# Antibody Fv variants against toxin HicA

Target, toxin HicA: MKAAALLVRIRTKRQNVRFSDFVALIQALGFARDRQRGSHVAYHHACGAVLNIQNAGGEAKPYQIIQLLHVVDACGLKLK

Starting Fv, each chain numbered sequentially: VH: EVQLVESGGGLVQPGGSLRLSCAASGFTFSRYPMSWVRQAPGKGLEWVSVIRLSGNTYYADSVKGRFTISRHNSKNTLYLQMNSLRAEDTAVYYCARSEFMLGVWGQGTTVTVSS VL: DIVMTQSPSFLSASVGDRVTITCRASQGVRIYVAWYQQKPGKAPKLLIYAADYLHSGVPSRFSGSGSGTEFTLTISSLQPEDFATYYCQQFYSFNTSTFGQGTKLEIK

Computed backbone of the complex, before any changes:
């Protein structure tokens, strides 16, 4: 799923989000990858936000999707 | 297991100072923002302060200019320096992980500001 | 500051009852509301985040709803261990957060 479509979708539908699509969206919003430890990956943004995300059987967890949306709203993030 | 343990509470006179500590264990402390929340006797919860991973700190208006949140990542410890204490600062002080959806709480430390 | 107002302030109910607690925000907060349970002498516990998501380990009889300015916590069948005080919290503000004044739930 393209990042723009996913960003619109997760405003109302946060189940069944592929982890790879979520990572692509995070990177498209300007987050940079820090390092990976097993299933956990840390991402940081110039606005000061940090997301620690976990691959849950190939999917993103709703809690992590909410954390992303909160940063998007709080920092005014836009797709690049 | 994820654990937060507050310490440093006690009895202090108005105008005095006190430093609270919060010892963290069972998670990578340096990767999480941390918050302080307080509760006056018989009252509700009041958000006090947050320290973000950027190092930026934010405070409730009721404590701004008097309280300072800080952390020492290598010691897994969060601090709250409280200066110019007032009777209305009397409360149980909790540390909590993270900045928003506070999923992990300590058991609290009691601060009493009284003549 | 965004003021969060809970109603009722006190609620008395029997085991098995359906209980509803309401929280109203002084301005729109989208979905950025959490609910907490606090028992006497204990730290609060997160129940619900982002208006309607159940936190890990919370019994399914708890549910949340709402967006914008009005939010509801529901206990579908009250149990004896649900005697507690309940708080809503907005975290829409990037730099600050505020709690409601609390709702004390007593078991008849």
């Amino acid at each position: 799923m393209k990042a723009a479509a996913l960003l619109v979708r997760i405003r109302t539908k946060r189940q069944n989000v592929r982890f790879s699509d979520f990572v692509a969206l995070i990177q498209a919003l300007g987050f940079a990858r820090d390092r990976q430890r097993g299933s956990h990956v840390a991402y940081h943004h110039a606005c000061g936000a940090v997301l620690n995300i976990q691959n849950a059987g190939g999917e993103a967890k709703p809690y992590q999707i909410i954390q992303l949306l909160h940063v998007v709203d709080a920092c005014g993030l836009k797709l690049k | 297991e994820v654990q937060l343990v507050e310490s440093g509470g006690g009895l202090v006179q108005p105008g005095g100072s006190l430093r609270l500590s919060c010892a963290a264990s069972g998670f990578t402390f340096s990767r999480y923002p941390m918050s302080w929340v307080r509760q006056a006797p018989g009252k509700g919860l009041e958000w006090v302060s947050v320290i973000r991973l950027s190092g930026n700190t934010y405070y409730a208006d009721s404590v701004k200019g008097r309280f300072t949140i800080s952390r020492h990542n290598s010691k897994n410890t969060l601090y709250l320096q409280m200066n110019s204490l007032r009777a209305e600062d009397t409360a149980v002080y909790y540390c909590a992980r993270s900045e928003f959806m506070l999923g992990v709480w300590g058991q609290g430390t009691t601060v009493t500001v009284s003549s | 500051d965004i003021v969060m107002t809970q109603s009722p302030s006190f609620l008395s109910a029997s085991v098995g009852d359906r209980v509803t607690i309401t929280c109203r925000a002084s301005q729109g907060v989208r979905i950025y509301v959490a609910w907490y349970q606090q028992k006497p002498g204990k730290a609060p516990k997160l129940l619900i985040y982002a208006a309607d998501y159940l936190h890990s380990g919370v019994p399914s009889r708890f549910s949340g709803s709402g967006s914008g300015t009005e939010f509801t916590l529901t206990i579908s069948s009250l149990q004896p261990e649900d005697f507690a005080t309940y708080y809503c919290q907005q975290f829409y503000s990037f730099n600050t957060s505020t709690f409601g004044q609390g709702t004390k739930l007593e078991i008849k």

All structures and changes in binding described here were computed, not measured.

## Heavy-chain Arg31→Tyr / light-chain Tyr32→Thr / Phe94→Arg

Predicted binding was far weaker than for the starting design, and no reliable pose emerged. Tyr32, in CDR-L1, had packed against the target's His70 and Asp73 and hydrogen-bonded to Asp73 and the Leu69 backbone. Threonine is probably too short for this, though the other mutations may also have hurt.

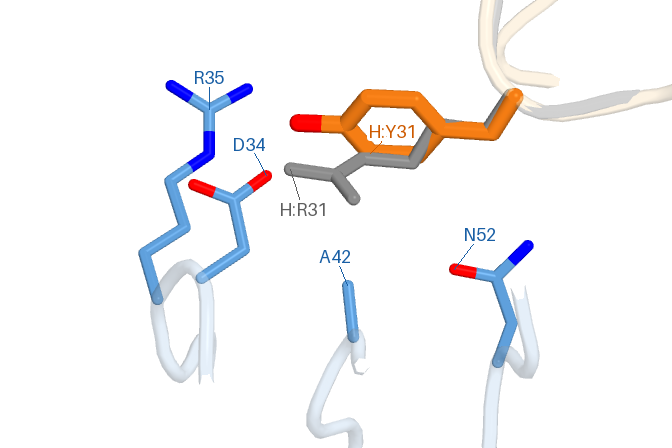
Heavy-chain Arg31→Tyr overlaid on the earlier pose, with the old side chain gray, the new orange, and target Asp34, Arg35, Ala42 and Asn52 blue. These views use one predicted model apiece and draw its polar contacts as dashes; the text goes by what most predictions agree on, which may be fewer bonds.

## Light-chain Tyr53→Ile / Phe91→Tyr / Phe94→Gly

This variant greatly underperformed in silico and could not be placed confidently. Tyr53, in CDR-L2, had hydrogen-bonded to target Arg14 and rested on Pro62 and Ile66. Isoleucine lacks its hydroxyl, and glycine cannot replace Phe94's packing on target Ala74 and Cys75.

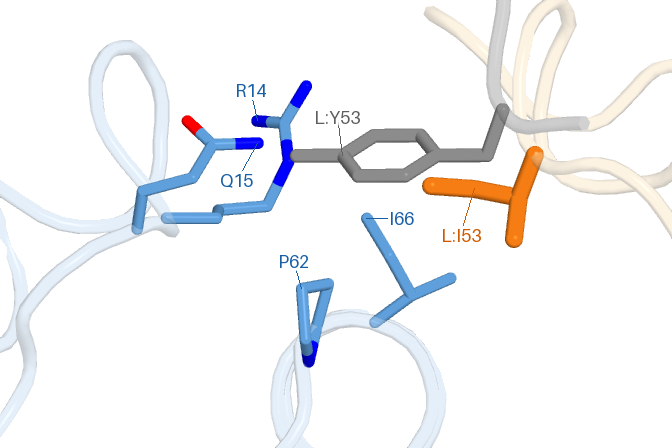
Light-chain Tyr53→Ile beside target Arg14, Pro62 and Ile66.

## Heavy-chain Ser54→Gly / Phe100→Met / light-chain Tyr92→Leu

The calculation favored this variant, which became the running best. In CDR-H3, Phe100 had packed only on target His70, whereas Met100 also reached Tyr63, Ile66 and Gln67, perhaps because a flexible chain follows the helix better. Leu92 gained a backbone hydrogen bond to His70, and Gly54 made no lasting contact. The credit could not be divided.

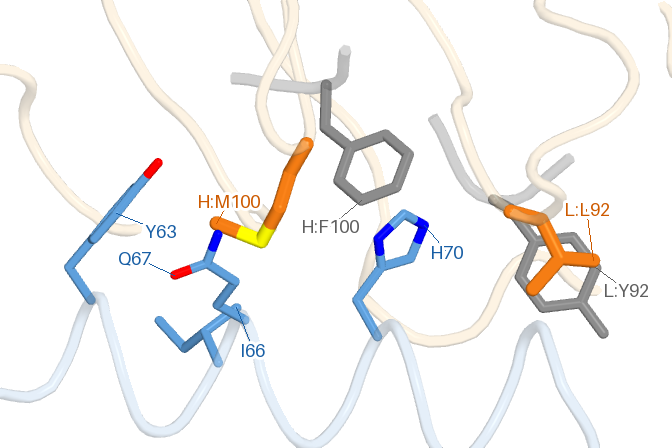
Heavy-chain Phe100→Met and light-chain Tyr92→Leu with target Tyr63, Ile66, Gln67 and His70.

## Light-chain Ala50→Asn / Leu92→Met / Phe94→Glu

Predicted binding fell sharply, leaving the pose uncertain. Ala50 had touched target Ile66, while Phe94, in CDR-L3, had covered His70, Val71, Ala74 and Cys75. These largely nonpolar surfaces probably suit an amide or carboxylate poorly.

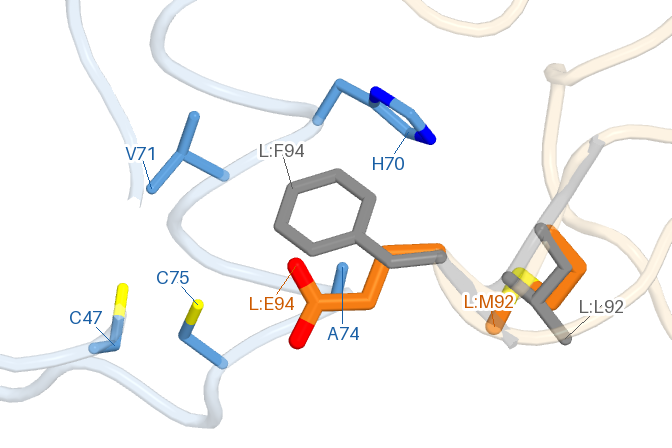
Light-chain Phe94→Glu and Leu92→Met overlaid on the earlier pose, near target His70, Val71, Ala74 and Cys75.

## Light-chain Ile31→Phe / Tyr53→Ser / Phe91→Ile

These mutations were strongly disfavored by the calculation. Phe31 gained packing on target Ile66 and Leu69, and Ile91 kept its hold on His70. Ser53, however, lost the Arg14 hydrogen bond and only grazed Ile66, a plausible source of the decline.

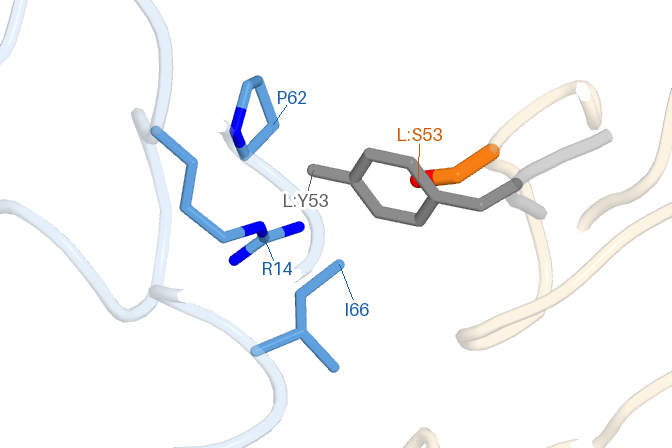
Light-chain Tyr53→Ser beside target Arg14, Pro62 and Ile66.

## Light-chain Tyr32→Glu / Tyr49→Asn / Leu92→Pro

The variant fell far below the running best in silico, without a trustworthy pose. Glu32 would put negative charge beside target Asp73, and Asn49 removed a framework ring that had packed on target Tyr63.

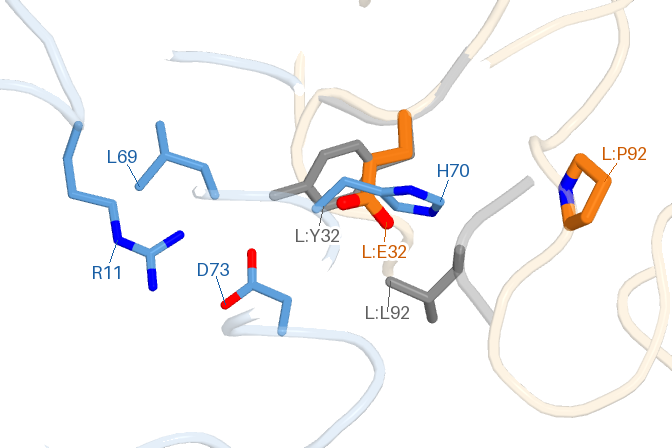
Light-chain Tyr32→Glu and Leu92→Pro overlaid on the earlier pose, near target Leu69, His70 and Asp73.

## Heavy-chain Leu53→Phe / light-chain Ile31→Leu / Tyr32→Val

Predicted binding was much weaker, and the complex was uncertain. Leu53 had packed on target Val50, and Ile31 had only brushed Arg14. The likelier culprit was Val32, which has neither tyrosine's reach nor its hydroxyl.

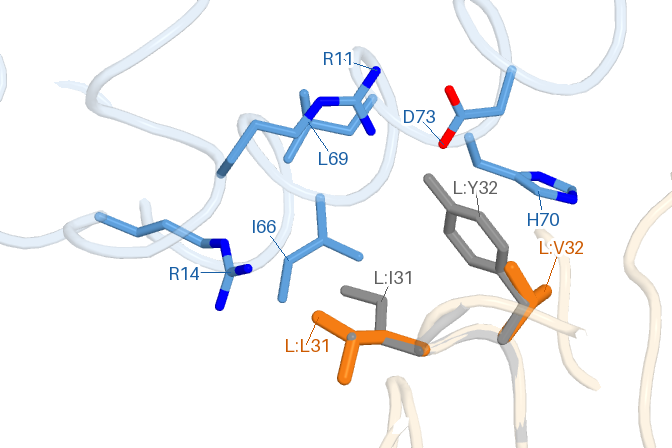
Light-chain Tyr32→Val and Ile31→Leu overlaid on the earlier pose, near target Arg14, Leu69, His70 and Asp73.

## Heavy-chain Arg52→Tyr / light-chain Tyr32→Arg / Phe91→Pro

The calculation heavily disfavored this combination and found no convincing pose. Arginine could in principle pair with target Asp73, but both Tyr32 and Phe91 had packed on His70, and losing those rings may have mattered more.

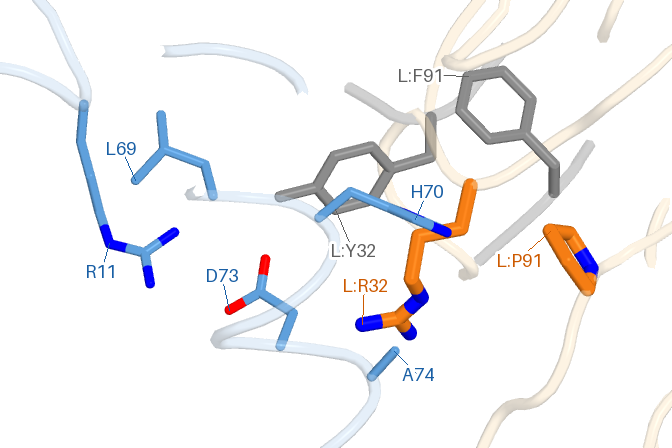
Light-chain Tyr32→Arg and Phe91→Pro near target Leu69, His70 and Asp73.

## Light-chain Tyr49→Val / Tyr53→Asn / Leu92→Ile

These changes were predicted to weaken binding greatly. Val49 lost touch with target Tyr63, and Asn53 merely skimmed Arg14, giving up Pro62 and Ile66. Ile92 preserved the backbone bond to His70, pointing toward the missing tyrosines as the cause.

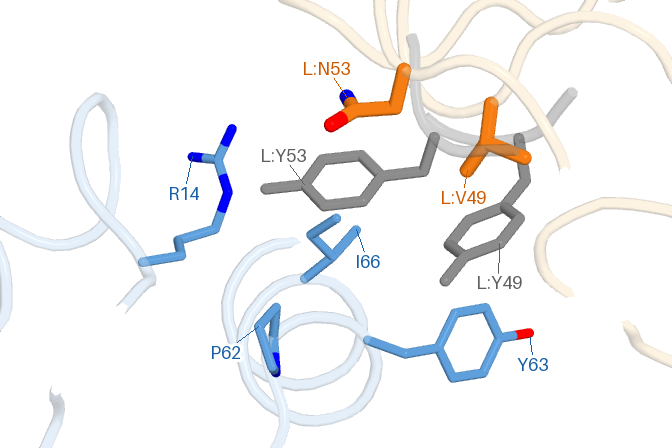
Light-chain Tyr53→Asn and Tyr49→Val with target Arg14, Pro62, Tyr63 and Ile66.

## Light-chain Tyr49→Leu / Ala50→Thr / Tyr53→Glu

A large predicted loss followed, with no dependable pose. Glutamate might have attracted target Arg14, but the original residues had together covered Pro62, Tyr63 and Ile66, a patch that seemed to prefer aromatic rings.

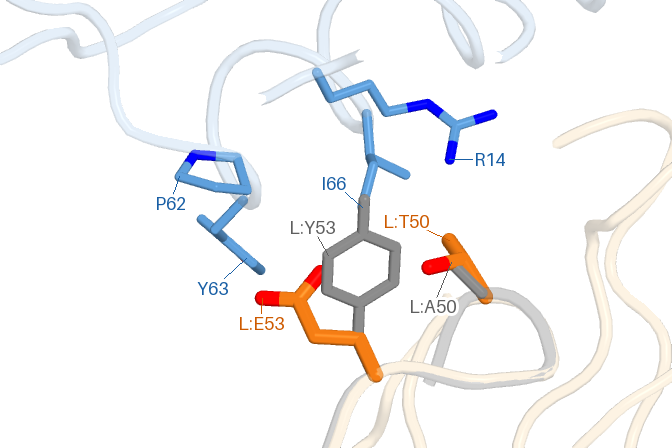
Light-chain Tyr53→Glu and Ala50→Thr overlaid on the earlier pose, near target Arg14, Pro62, Tyr63 and Ile66.

## Heavy-chain Met100→Gly / light-chain Tyr32→Leu / Tyr53→Val

This variant badly underperformed in silico, and its placement was unresolved. Glycine removed the side chain spanning target Tyr63 to His70, while leucine and valine could not supply the tyrosines' hydrogen bonds to Asp73 and Arg14.

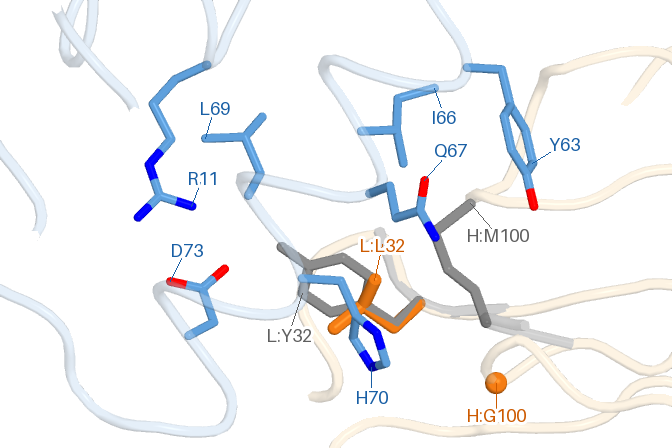
Light-chain Tyr32→Leu and heavy-chain Met100→Gly overlaid on the earlier pose, near target Tyr63, Gln67, His70 and Asp73.

## Heavy-chain Glu99→His / light-chain Arg30→Lys / Phe91→Tyr

Predicted binding was far weaker, although the contacts offered little explanation. Lys30 kept the salt bridge to target Asp73, Tyr91 still engaged His70, and His99 hydrogen-bonded to Gln67 where Glu99 had bonded to Tyr63.

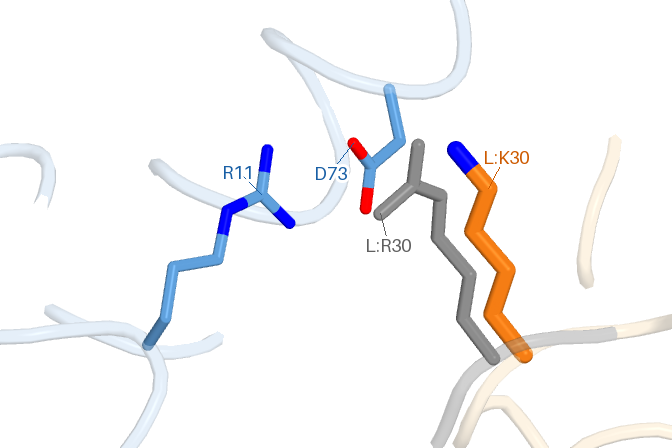
Light-chain Arg30→Lys with target Arg11 and Asp73.

## Heavy-chain Leu53→Phe / light-chain Arg30→Ser / Phe91→Glu

The calculation strongly disfavored this variant. Phe53 added packing on target His44 and a backbone bond to Gly48. Those gains apparently could not offset Ser30 losing the Asp73 salt bridge and Glu91 no longer packing on His70.

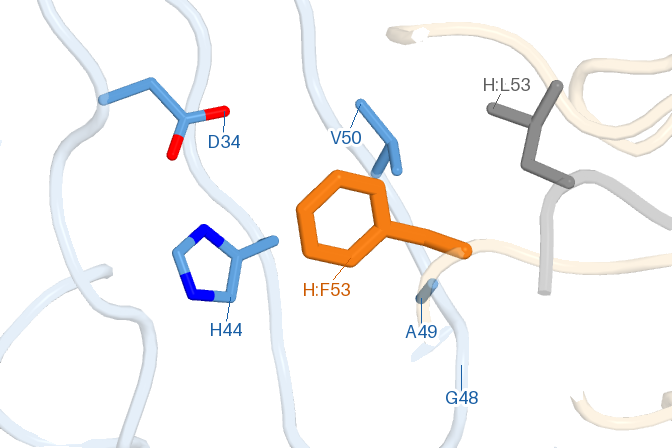
Heavy-chain Leu53→Phe near target His44, Gly48 and Val50.

## Heavy-chain Arg31→Gln / light-chain Tyr49→Asn / Phe91→His

This set was predicted to weaken binding. Gln31, like the arginine, scarcely met the target. Asn49 only brushed target Tyr63, and His91 kept the backbone bond to His70 but not the packing, so reduced side-chain contact was a likely cost.

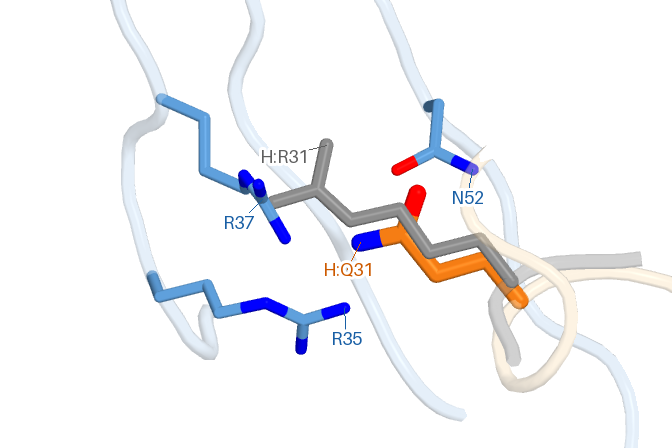
Heavy-chain Arg31→Gln near target Arg35, Arg37 and Asn52.

## Heavy-chain Leu53→Lys / Glu99→Ser / light-chain Tyr49→Phe

Predicted binding was essentially unchanged, and the running best stood. Lys53 still packed on target Val50, Ser99 hydrogen-bonded to Tyr63, and Phe49 packed on Tyr63, suggesting that its ring mattered more than the hydroxyl. Target Arg14 traded its bond to light-chain Tyr53 for a salt bridge with light-chain Asp52.

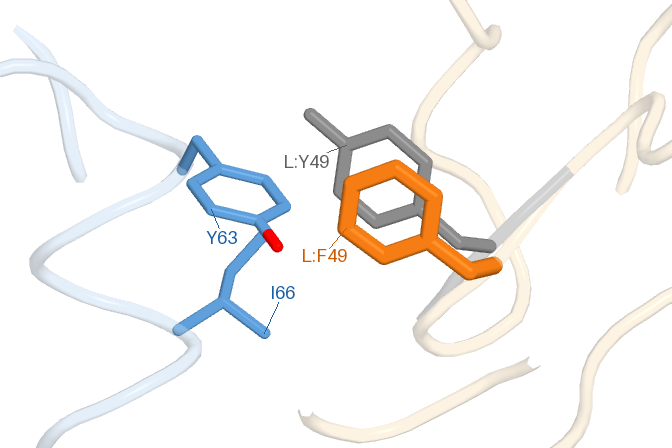
Light-chain Tyr49→Phe with target Tyr63 and Ile66.

## Heavy-chain Gly103→Asp / light-chain Phe91→Tyr / Phe94→Leu

This variant outperformed the running best in silico and replaced it. Tyr91 retained the contacts with target His70, and Leu94 packed on His70 and Ala74 but released Val71 and Cys75. Asp103 made no steady contact, while heavy-chain Glu99 gained a hydrogen bond to target Gln67. The contacts did not clearly explain the gain, and Tyr91 had also appeared in poor variants.

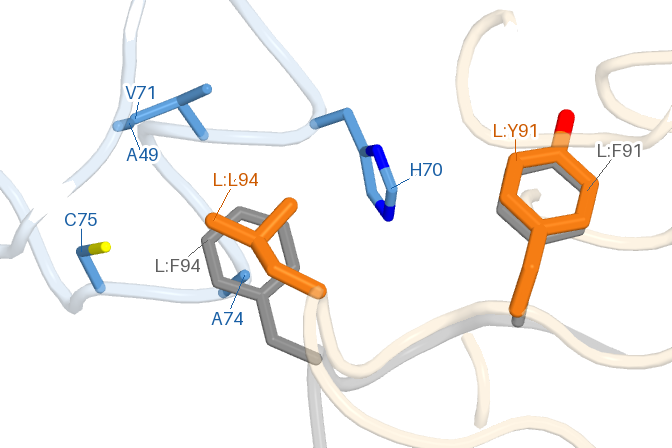
Light-chain Phe94→Leu and Phe91→Tyr near target His70, Val71, Ala74 and Cys75.

## Heavy-chain Glu99→Ser / light-chain Tyr91→Leu / Leu94→Asn

Predicted binding dropped steeply. Ser99 lost the bond to target Gln67, and Leu91 stopped packing on His70. Asn94 hydrogen-bonded to His70 and still touched Ala74, but a polar contact seemingly could not replace the lost packing.

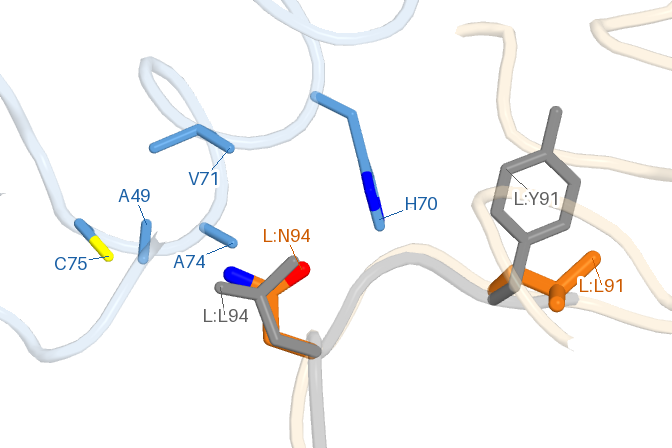
Light-chain Leu94→Asn and Tyr91→Leu near target His70, Val71 and Ala74.

## The final design

The best design carried heavy-chain Ser54→Gly / Phe100→Met / Gly103→Asp and light-chain Phe91→Tyr / Tyr92→Leu / Phe94→Leu. It far outperformed the start in silico, with a confidently modelled interface.

Final sequence: VH: EVQLVESGGGLVQPGGSLRLSCAASGFTFSRYPMSWVRQAPGKGLEWVSVIRLGGNTYYADSVKGRFTISRHNSKNTLYLQMNSLRAEDTAVYYCARSEMMLDVWGQGTTVTVSS VL: DIVMTQSPSFLSASVGDRVTITCRASQGVRIYVAWYQQKPGKAPKLLIYAADYLHSGVPSRFSGSGSGTEFTLTISSLQPEDFATYYCQQYLSLNTSTFGQGTKLEIK

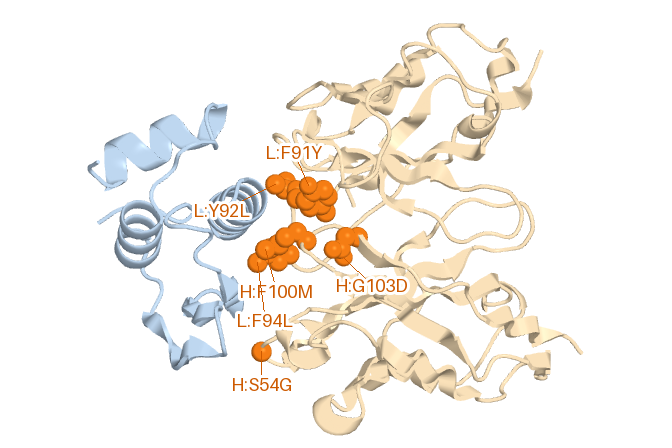
The final complex, with the target pale blue, the binder pale orange and the changed side chains as orange spheres.

## What HicA wants from a binder

The predictions favored covering the target's helical face from Tyr63 to Ala74, centered on His70. Around that histidine, they favored light-chain tyrosine at 32, phenylalanine or tyrosine at 91, leucine at 92 and a hydrophobic residue at 94, together with heavy-chain Met100.

Target Asp73 was best served by light-chain Tyr32 and Arg30. The patch around target Tyr63, Ile66 and Arg14 favored a light-chain aromatic ring at 49, small alanine at 50 and tyrosine at 53. Heavy-chain 53 and 99 appeared more tolerant, though Glu99 bonded to target Gln67 in the final model.

The calculations argued against replacing light-chain Tyr32 or Tyr53, removing the rings at 49 or 91, or making 94 polar or glycine. Because mutations always came in groups, each of these preferences remains an inference.